A binder at this site has to satisfy a chemically mixed surface, where hydrophobic side chains lie among charged and polar ones across helices, strands and loops. Covering the nonpolar parts also takes water away from their polar neighbors, a cost that hydrogen bonds and salt bridges must repay. The target is a ribosomal protein eL8/eL30/eS12/Gadd45 domain-containing protein from Bacillales, and the binder is a 124-residue nanobody.

Target sequence: MMKSKWTSLLGLATRAGKVISGEELVVREVRSQKAKLVILSNDASANTSKKILDKCSHYHVPVHKVPDRYTLGHAIGKDARVTIAVMDAGFAKSLITLLDES

Starting binder sequence: EVQLVESGGGLVQPGGSLRLSCAASGFSFEFFSMSWVRQAPGKGLEWVAVIAHGTLETDYVDSVKGRFTISRDNAKKSLYLQMNSLRAEDTAVYYCARGGFFAGSTGTLETDVRGQGTLVTVSS

Predicted structure:
């Protein structure tokens, strides 16, 4: 399986300490405007998806959907994650560009 | 590729109205806040309005509140600006922009301007 550019870059952002994961932490950092991009898996529950999307919408934080929690989790060195936030504007801008292309 | 195409500008007298449109393609429009920004002759970019992607919450620069209305149609990937009670100081090239408050809103407005813009001239 060929690694995509966005998963590789997300891995780098994780090693740089610029990624957080988990619904409650992501919501907190969206409210504080520290989250610059939220990535949300298509297989997140309806309740999780609505909560994340409503908060991101209110605080104008961009969202990208990705196929599943395993793709996202593996990119950050975990088994599965339904949502993460990118905490650095530079990484966020680059990830948005790559996700736009994917 | 990401594309933003503005239209609807023109010459209008003070007090008049115009409706601007922006056609978006090449990205998941429904997951980005969208903004209108403008550039008056010889000036820098000024943020005008933003609309949220899900909740459709809006905000405006003070000078246009009550006169301009931003809206969007996610199914058509389109953004709009209804401009009423136009004034000479509204004369500018208007750009559609993806985003609005990158970098934590610390007084820096980060928007992704891609199009040629549409010229609005308000003159008697």
């Amino acid at each position: 399986m060929m690694k995509s550019k966005w998963t590789s870059l997300l891995g780098l952002a994780t090693r740089a300490g610029k990624v957080i994961s988990g619904e409650e932490l992501v919501v907190r950092e969206v409210r504080s405007q520290k989250a610059k991009l939220v990535i949300l898996s298509n297989d997140a529950s309806a309740n999780t998806s609505k909560k994340i999307l409503d908060k991101c919408s209110h605080y104008h934080v961009p969202v990208h959907k990705v196929p599943d929690r395993y793709t996202l989790g593996h990119a950050i060195g975990k088994d599965a994650r339904v949502t993460i936030a990118v905490m650095d504007a530079g990484f966020a801008k680059s990830l948005i560009t790559l996700l736009d292309e994917s | 590729e990401v594309q933003l195409v503005e239209s609807g500008g023109g010459l209008v007298q003070p007090g008049g109205s115009l409706r601007l449109s922006c056609a978006a393609s090449g990205f998941s429009f429904e997951f980005f806040s969208m903004s209108w920004v403008r550039q008056a002759p010889g000036k820098g970019l000024e943020w005008v309005a933003v609309i949220a992607h899900g909740t459709l919450e809006t905000d405006y620069v003070d000078s246009v509140k009550g006169r301009f209305t931003i809206s969007r149609d996610n199914a058509k990937k389109s953004l709009y600006l209804q401009m009423n009670s136009l004034r000479a100081e509204d004369t500018a090239v208007y750009y559609c922009a993806r985003g609005g408050f990158f970098a934590g809103s610390t007084g820096t407005l980060e928007t992704d301007v891609r199009g040629q813009g549409t010229l609005v001239t308000v003159s008697s």

All complexes described here are computed models, and the binding outcomes are predictions drawn from them, not measurements. Residues are numbered sequentially along each chain, with no antibody numbering scheme. Each variant is built from and compared with the reference, the best design up to that point.

The first edit, G54V, falls in the binder's CDR2, where the glycine makes only a backbone hydrogen bond to target S57. Predicted affinity for the target improves, and the variant becomes the reference. V54 keeps that bond and packs against target L53 and S57, so the gain probably comes from covering helix surface that glycine leaves open.

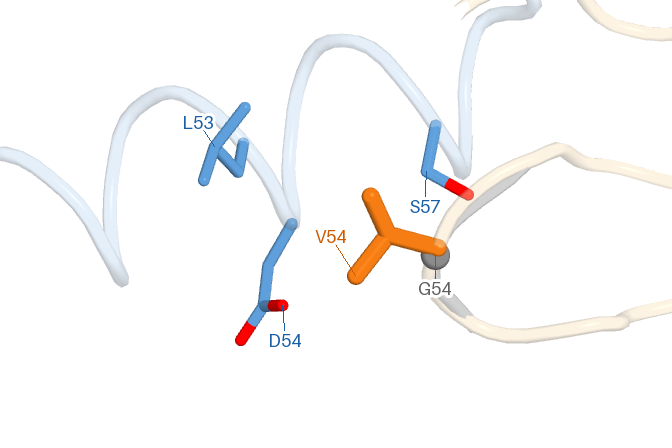
G54V beside target L53, D54 and S57, with the old side chain in gray, the new one in orange and target residues in blue. Here and below, any dashes link polar atoms that lie close in one sampled model; some don't hold up in repeat predictions, and the text doesn't count them.

V54I adds a carbon to the valine that rests on target L53 and S57. Taken alone, this variant is predicted to bind less tightly than the reference, and valine stays. Isoleucine touches the same residues and keeps the backbone hydrogen bond, so the contacts do not explain the loss.

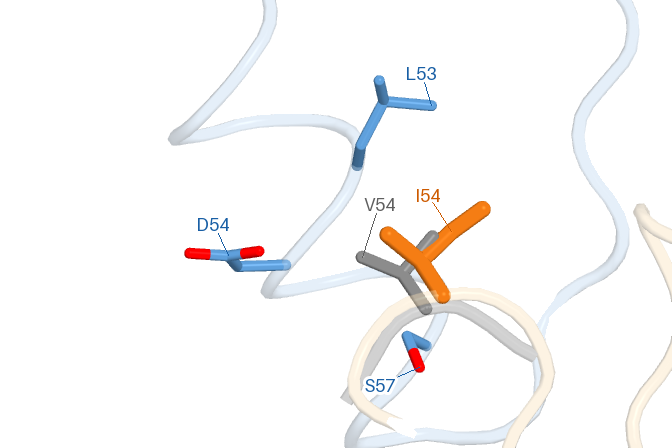
V54I with target L53, D54 and S57.

T55I+D112E alters two loops. In CDR2, T55 lies against target D54 and S57 and hydrogen-bonds to S57 through both side chain and backbone; in CDR3, D112 touches target K93. The predicted call is essentially no effect on binding, and neither edit is kept. I55 trades the hydroxyl bond for contact with target H58, which binder E57 no longer packs against, while E112 has no lasting partner. Small gains and losses may cancel.

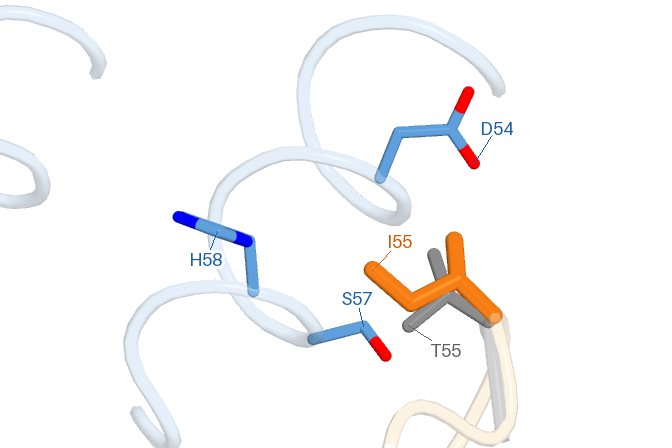
T55I with target D54, S57 and H58.

V54L moves the branch point outward in the side chain that meets target L53 and S57. As a result, predicted affinity is lost, and the reference stands. Leucine retains the L53 contact and the backbone bond but no longer packs against S57, which suggests that its shape fits this stretch of helix less well.

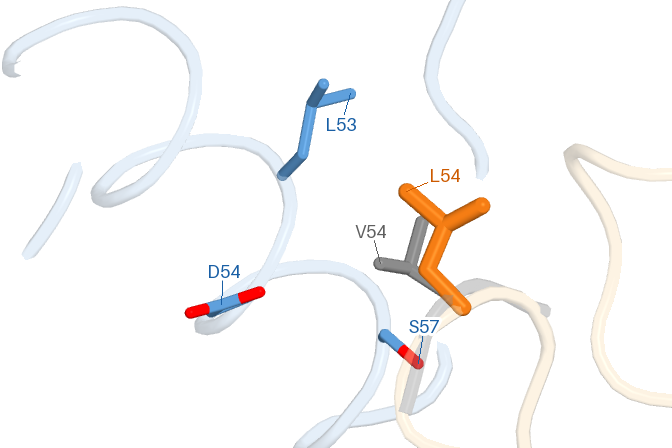
V54L with target L53, D54 and S57.

S33G+T55V removes two hydroxyl groups. S33, in CDR1, touches and hydrogen-bonds to target H60, while T55 bonds to target S57 and contacts D54. After these edits, the binder is expected to bind far more loosely, and both are dropped. The model finds no reliable placement for it. Since isoleucine at binder position 55 is tolerated without a hydroxyl, loss of S33 is the likelier cause, although the pair does not isolate it.

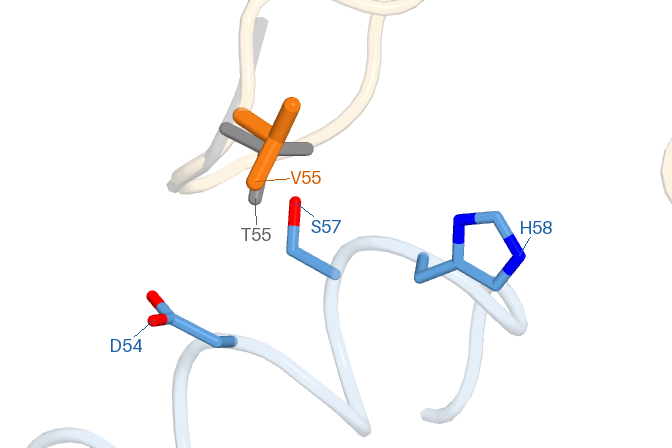
T55V with target D54, S57 and H58.

G26S adds a small polar side chain in CDR1, where the glycine only grazes target D100. Predicted affinity is maintained, and the reference keeps its glycine. The serine is just as marginal a contact, consistent with a position on the rim of the interface.

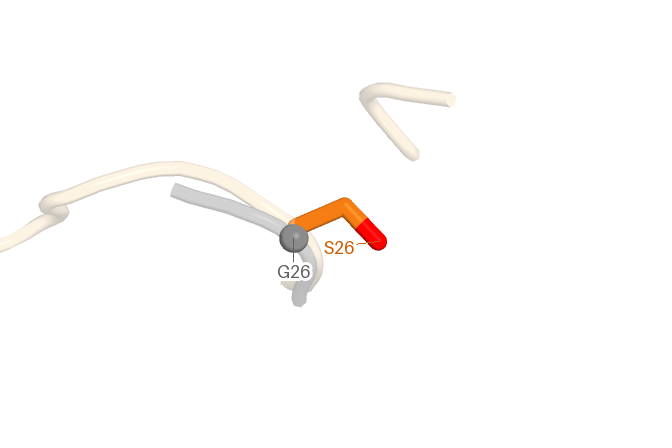
G26S, with no target residue near enough to be drawn.

F31N+V50I changes a CDR1 phenylalanine that lies across target L53, V63 and K65 and bonds backbone to backbone with V63, along with a CDR2 valine that touches target H60. By prediction, this variant may well bind less tightly than the reference, and it is set aside. N31 touches V63 and bonds to its backbone but gives up L53, K65 and the bond between backbones; I50 still meets H60. The missing ring is a plausible cause, though either edit could contribute.

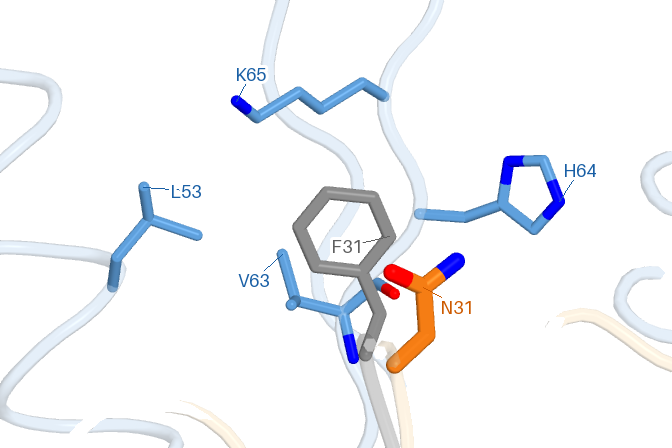
F31N with target L53, V63, H64 and K65.

V54R puts a long, positively charged side chain in place of the valine on target L53 and S57. The predicted call is enhanced binding, and R54 enters the reference. It preserves the valine's contacts and adds a salt bridge to target D54. Elsewhere, binder H53 gains hydrogen bonds to the backbone of target C56 and S57, and binder V2 meets target D100. Charge pairing on a flexible stem probably explains why arginine helps where isoleucine and leucine do not.

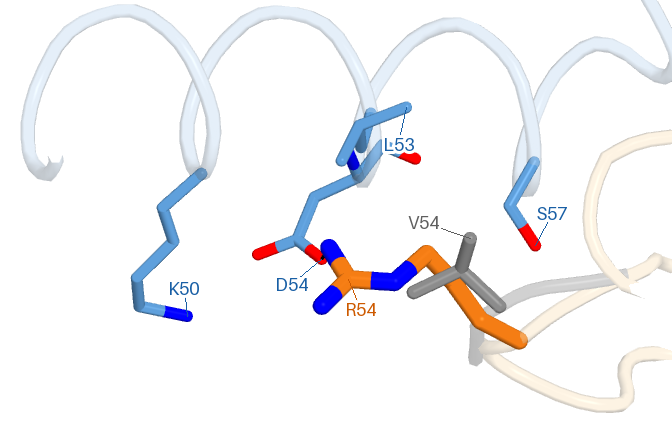
V54R with target K50, L53, D54 and S57.

R98N shortens and neutralizes the CDR3 arginine that forms a salt bridge with target D100. As a result, a large amount of predicted affinity is lost, and R98 is retained. No dependable bound arrangement emerges, so new contacts cannot be assigned. The salt bridge appears to be an anchor that asparagine lacks the charge and reach to replace.

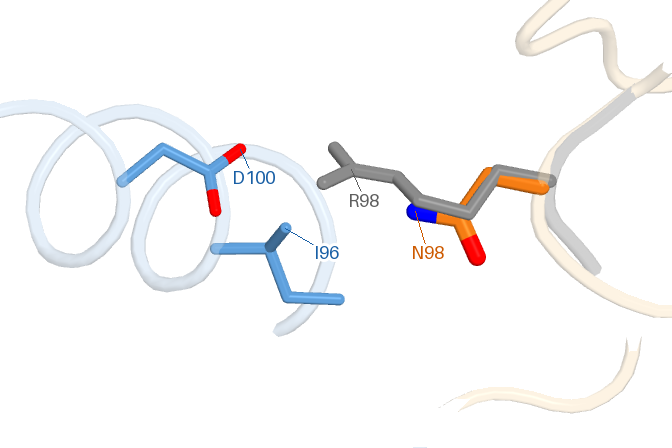
R98N with target I96 and D100, the variant superimposed on the earlier design's pose.

F102Y adds a hydroxyl to a CDR3 ring that has no persistent contact with the target. After the edit, the binder is predicted to bind as before, and phenylalanine stays. Y102 merely brushes target Q33, apparently too lightly to matter.

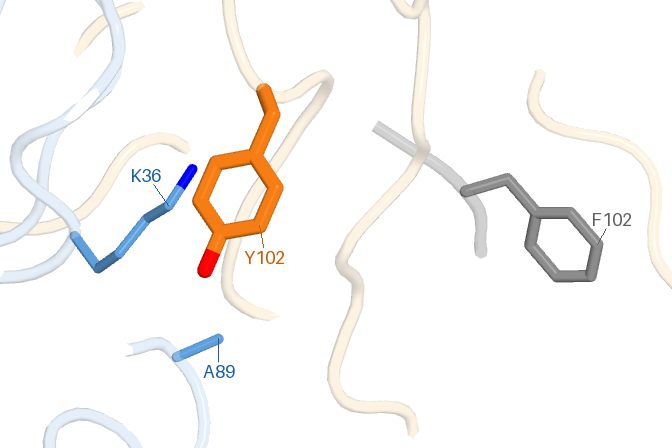
F102Y with target K36 and A89, the old binder superimposed on the new pose.

H53F replaces a CDR2 histidine that packs against target C56 and S57 and hydrogen-bonds to the backbone of those residues and of V61. Computed affinity improves, and the edit is carried forward. F53 keeps the packing and its own backbone bond to S57, but the side-chain bonds disappear and binder R54 stops packing against S57. The contacts alone do not explain the gain; a nonpolar ring may simply cost less to bury here.

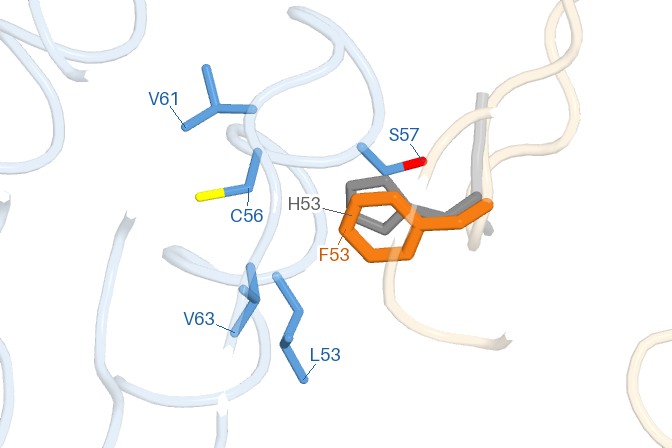
H53F with target L53, C56, S57, V61 and V63.

F27N+S33K combines two CDR1 edits, one at a phenylalanine that skims target D100 and one at the serine bonded to target H60. This variant is predicted to bind far less tightly than the reference and is discarded. Its position on the target is too uncertain to yield contacts. Lysine may not fit where serine meets H60, and both variants that replace S33 fare badly, but losing F27 could also disturb the loop.

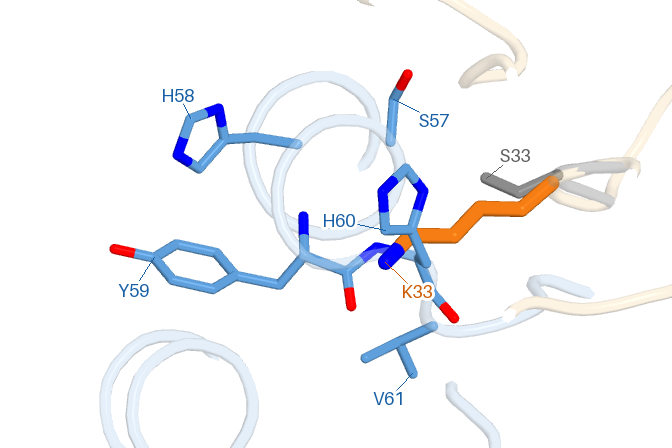
S33K with target S57, H58, Y59, H60 and V61, the variant superimposed on the earlier design's pose.

G99V+G104R gives side chains to two CDR3 glycines, neither in regular contact with the target. The predicted call is stronger binding, and both edits join the reference. R104 packs against target Q33, and V99 lightly touches target H60. Added contact and a less flexible loop could each help, and the credit cannot be assigned to either edit.

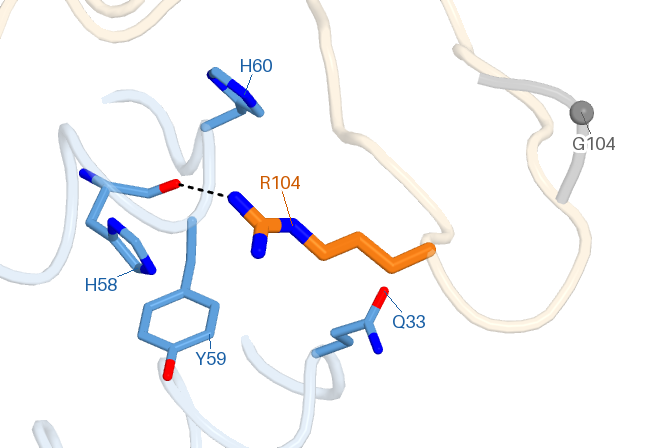
G104R with target Q33, H58, Y59 and H60, the old binder superimposed on the new pose.

G100L replaces another CDR3 glycine, this one in faint contact with target K36, H60 and P62. As a result, predicted affinity is gained, and the variant becomes the reference. L100 lies against target K93, presumably along the hydrocarbon part of the lysine. Binder F101 now packs against target Q33, and the backbone of binder F102 bonds to the same glutamine, suggesting that the leucine helps seat the neighboring loop.

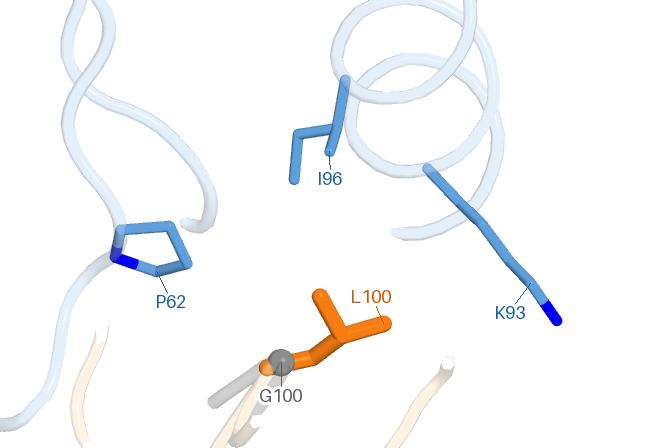
G100L with target P62, K93 and I96.

T55H places an imidazole where the threonine touches and hydrogen-bonds to target S57. After the edit, the binder is expected to bind much as before, and T55 stays. H55 bonds to target D54 instead, while binder R54 regains its packing against target S57. One polar contact seems to substitute for another with little net effect.

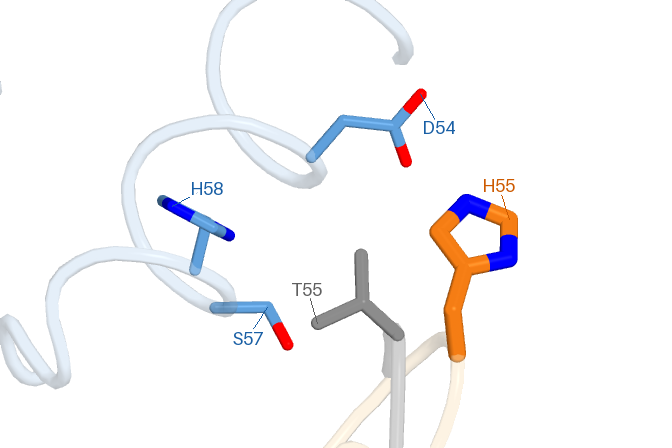
T55H with target D54, S57 and H58.

A52Q enlarges a CDR2 alanine that only just reaches target S57 and H60. Predicted affinity worsens, and the edit is not kept. Q52 packs against target S57, H58 and H60, but binder T55 loses its packing against S57, and binder E57 loses both its hydrogen bond and its packing with H58. The glutamine seems to displace better contacts than it makes.

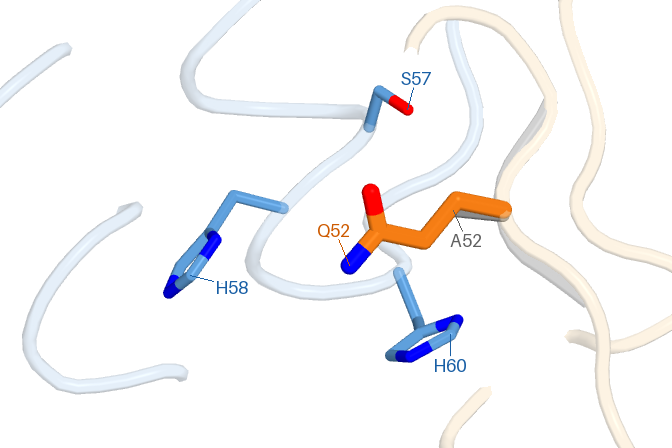
A52Q with target S57, H58 and H60.

F31I substitutes a branched aliphatic side chain for the ring spanning target L53, V63 and K65. Taken alone, this variant is modeled as binding less tightly than the reference, which keeps F31. I31 touches target V63 and H64, and binder F53 gains contact with V63, but position 31 loses L53, K65 and its backbone bond to V63. Asparagine loses the same contacts, which points to the ring's reach and shape more than hydrophobicity alone.

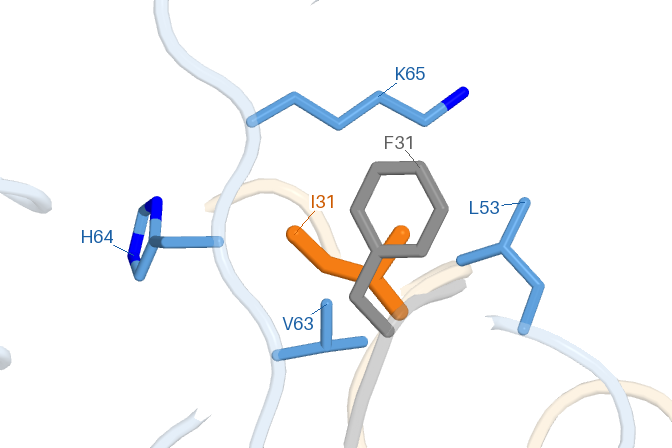
F31I with target L53, V63, H64 and K65.

A52I puts a bulky hydrophobic residue at the alanine lying close to target S57 and H60. The predicted call is sharply reduced binding, and alanine stays. I52 packs against H60, but CDR1 loses the F31 backbone bond to target V63, the F32 contact with target P62 and the S33 bond to H60. Binder R54 touches target S57 again but also approaches the like charge of target K50. As with glutamine, added bulk probably pushes neighboring contacts out of place.

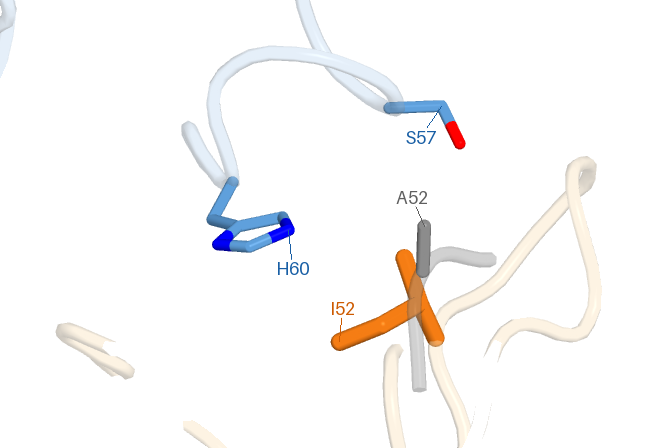
A52I with target S57 and H60.

T55L exchanges the threonine bonded to target S57 for a larger nonpolar residue. Predicted affinity is neither gained nor lost, and the reference is unchanged. L55 keeps the backbone bond to S57 and lies against target D54. Together with the isoleucine and histidine variants, this suggests that the threonine hydroxyl is dispensable.

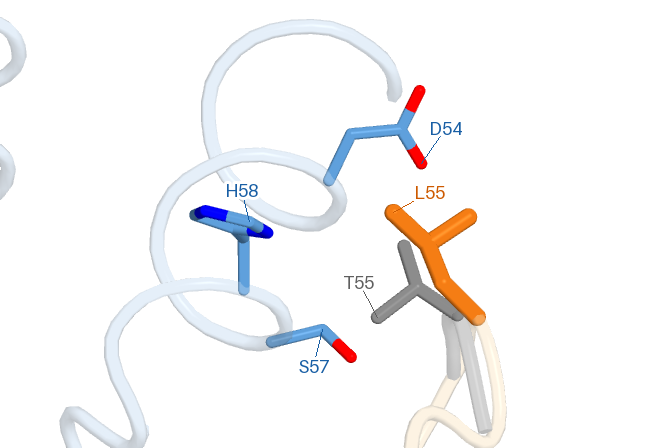
T55L with target D54, S57 and H58.

The best design overall carries H53F+G54R+G99V+G100L+G104R relative to the start. It is predicted to bind far better than the starting binder, and its interface is modeled with confidence.

Final binder sequence: EVQLVESGGGLVQPGGSLRLSCAASGFSFEFFSMSWVRQAPGKGLEWVAVIAFRTLETDYVDSVKGRFTISRDNAKKSLYLQMNSLRAEDTAVYYCARVLFFARSTGTLETDVRGQGTLVTVSS

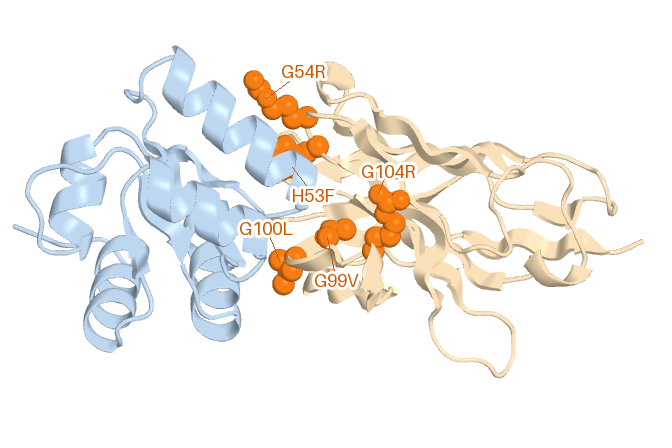
The whole final complex, with the target in pale blue, the binder in pale orange and the side chains that differ from the start as orange spheres.

The predictions favor a binder that combines aromatic packing with a few well-placed polar anchors. In CDR1, that means phenylalanine at position 31 to span target L53, V63 and K65, with F32 alongside on target P62 and I96. A small hydrogen-bonding side chain at binder position 33, facing target H60, also appears important, although that evidence comes only from paired edits. In CDR2, the models prefer a nonpolar ring at position 53 against target C56 and S57, and arginine at position 54 to cover target L53 and pair with D54. In CDR3, they favor R98 opposite target D100, leucine at position 100 against target K93, and V99 with R104 as a pair, in a loop that engages target Q33 and H60.

The substitutions tried at binder positions 26 and 102 make little predicted difference, and position 55 accepts several side chains without gain. The predictions argue against enlarging binder A52, using isoleucine or leucine at position 54, removing the ring of F31, replacing S33 or giving up the salt bridge of R98. On this surface, a larger side chain appears to pay only when it leaves those anchoring contacts in place.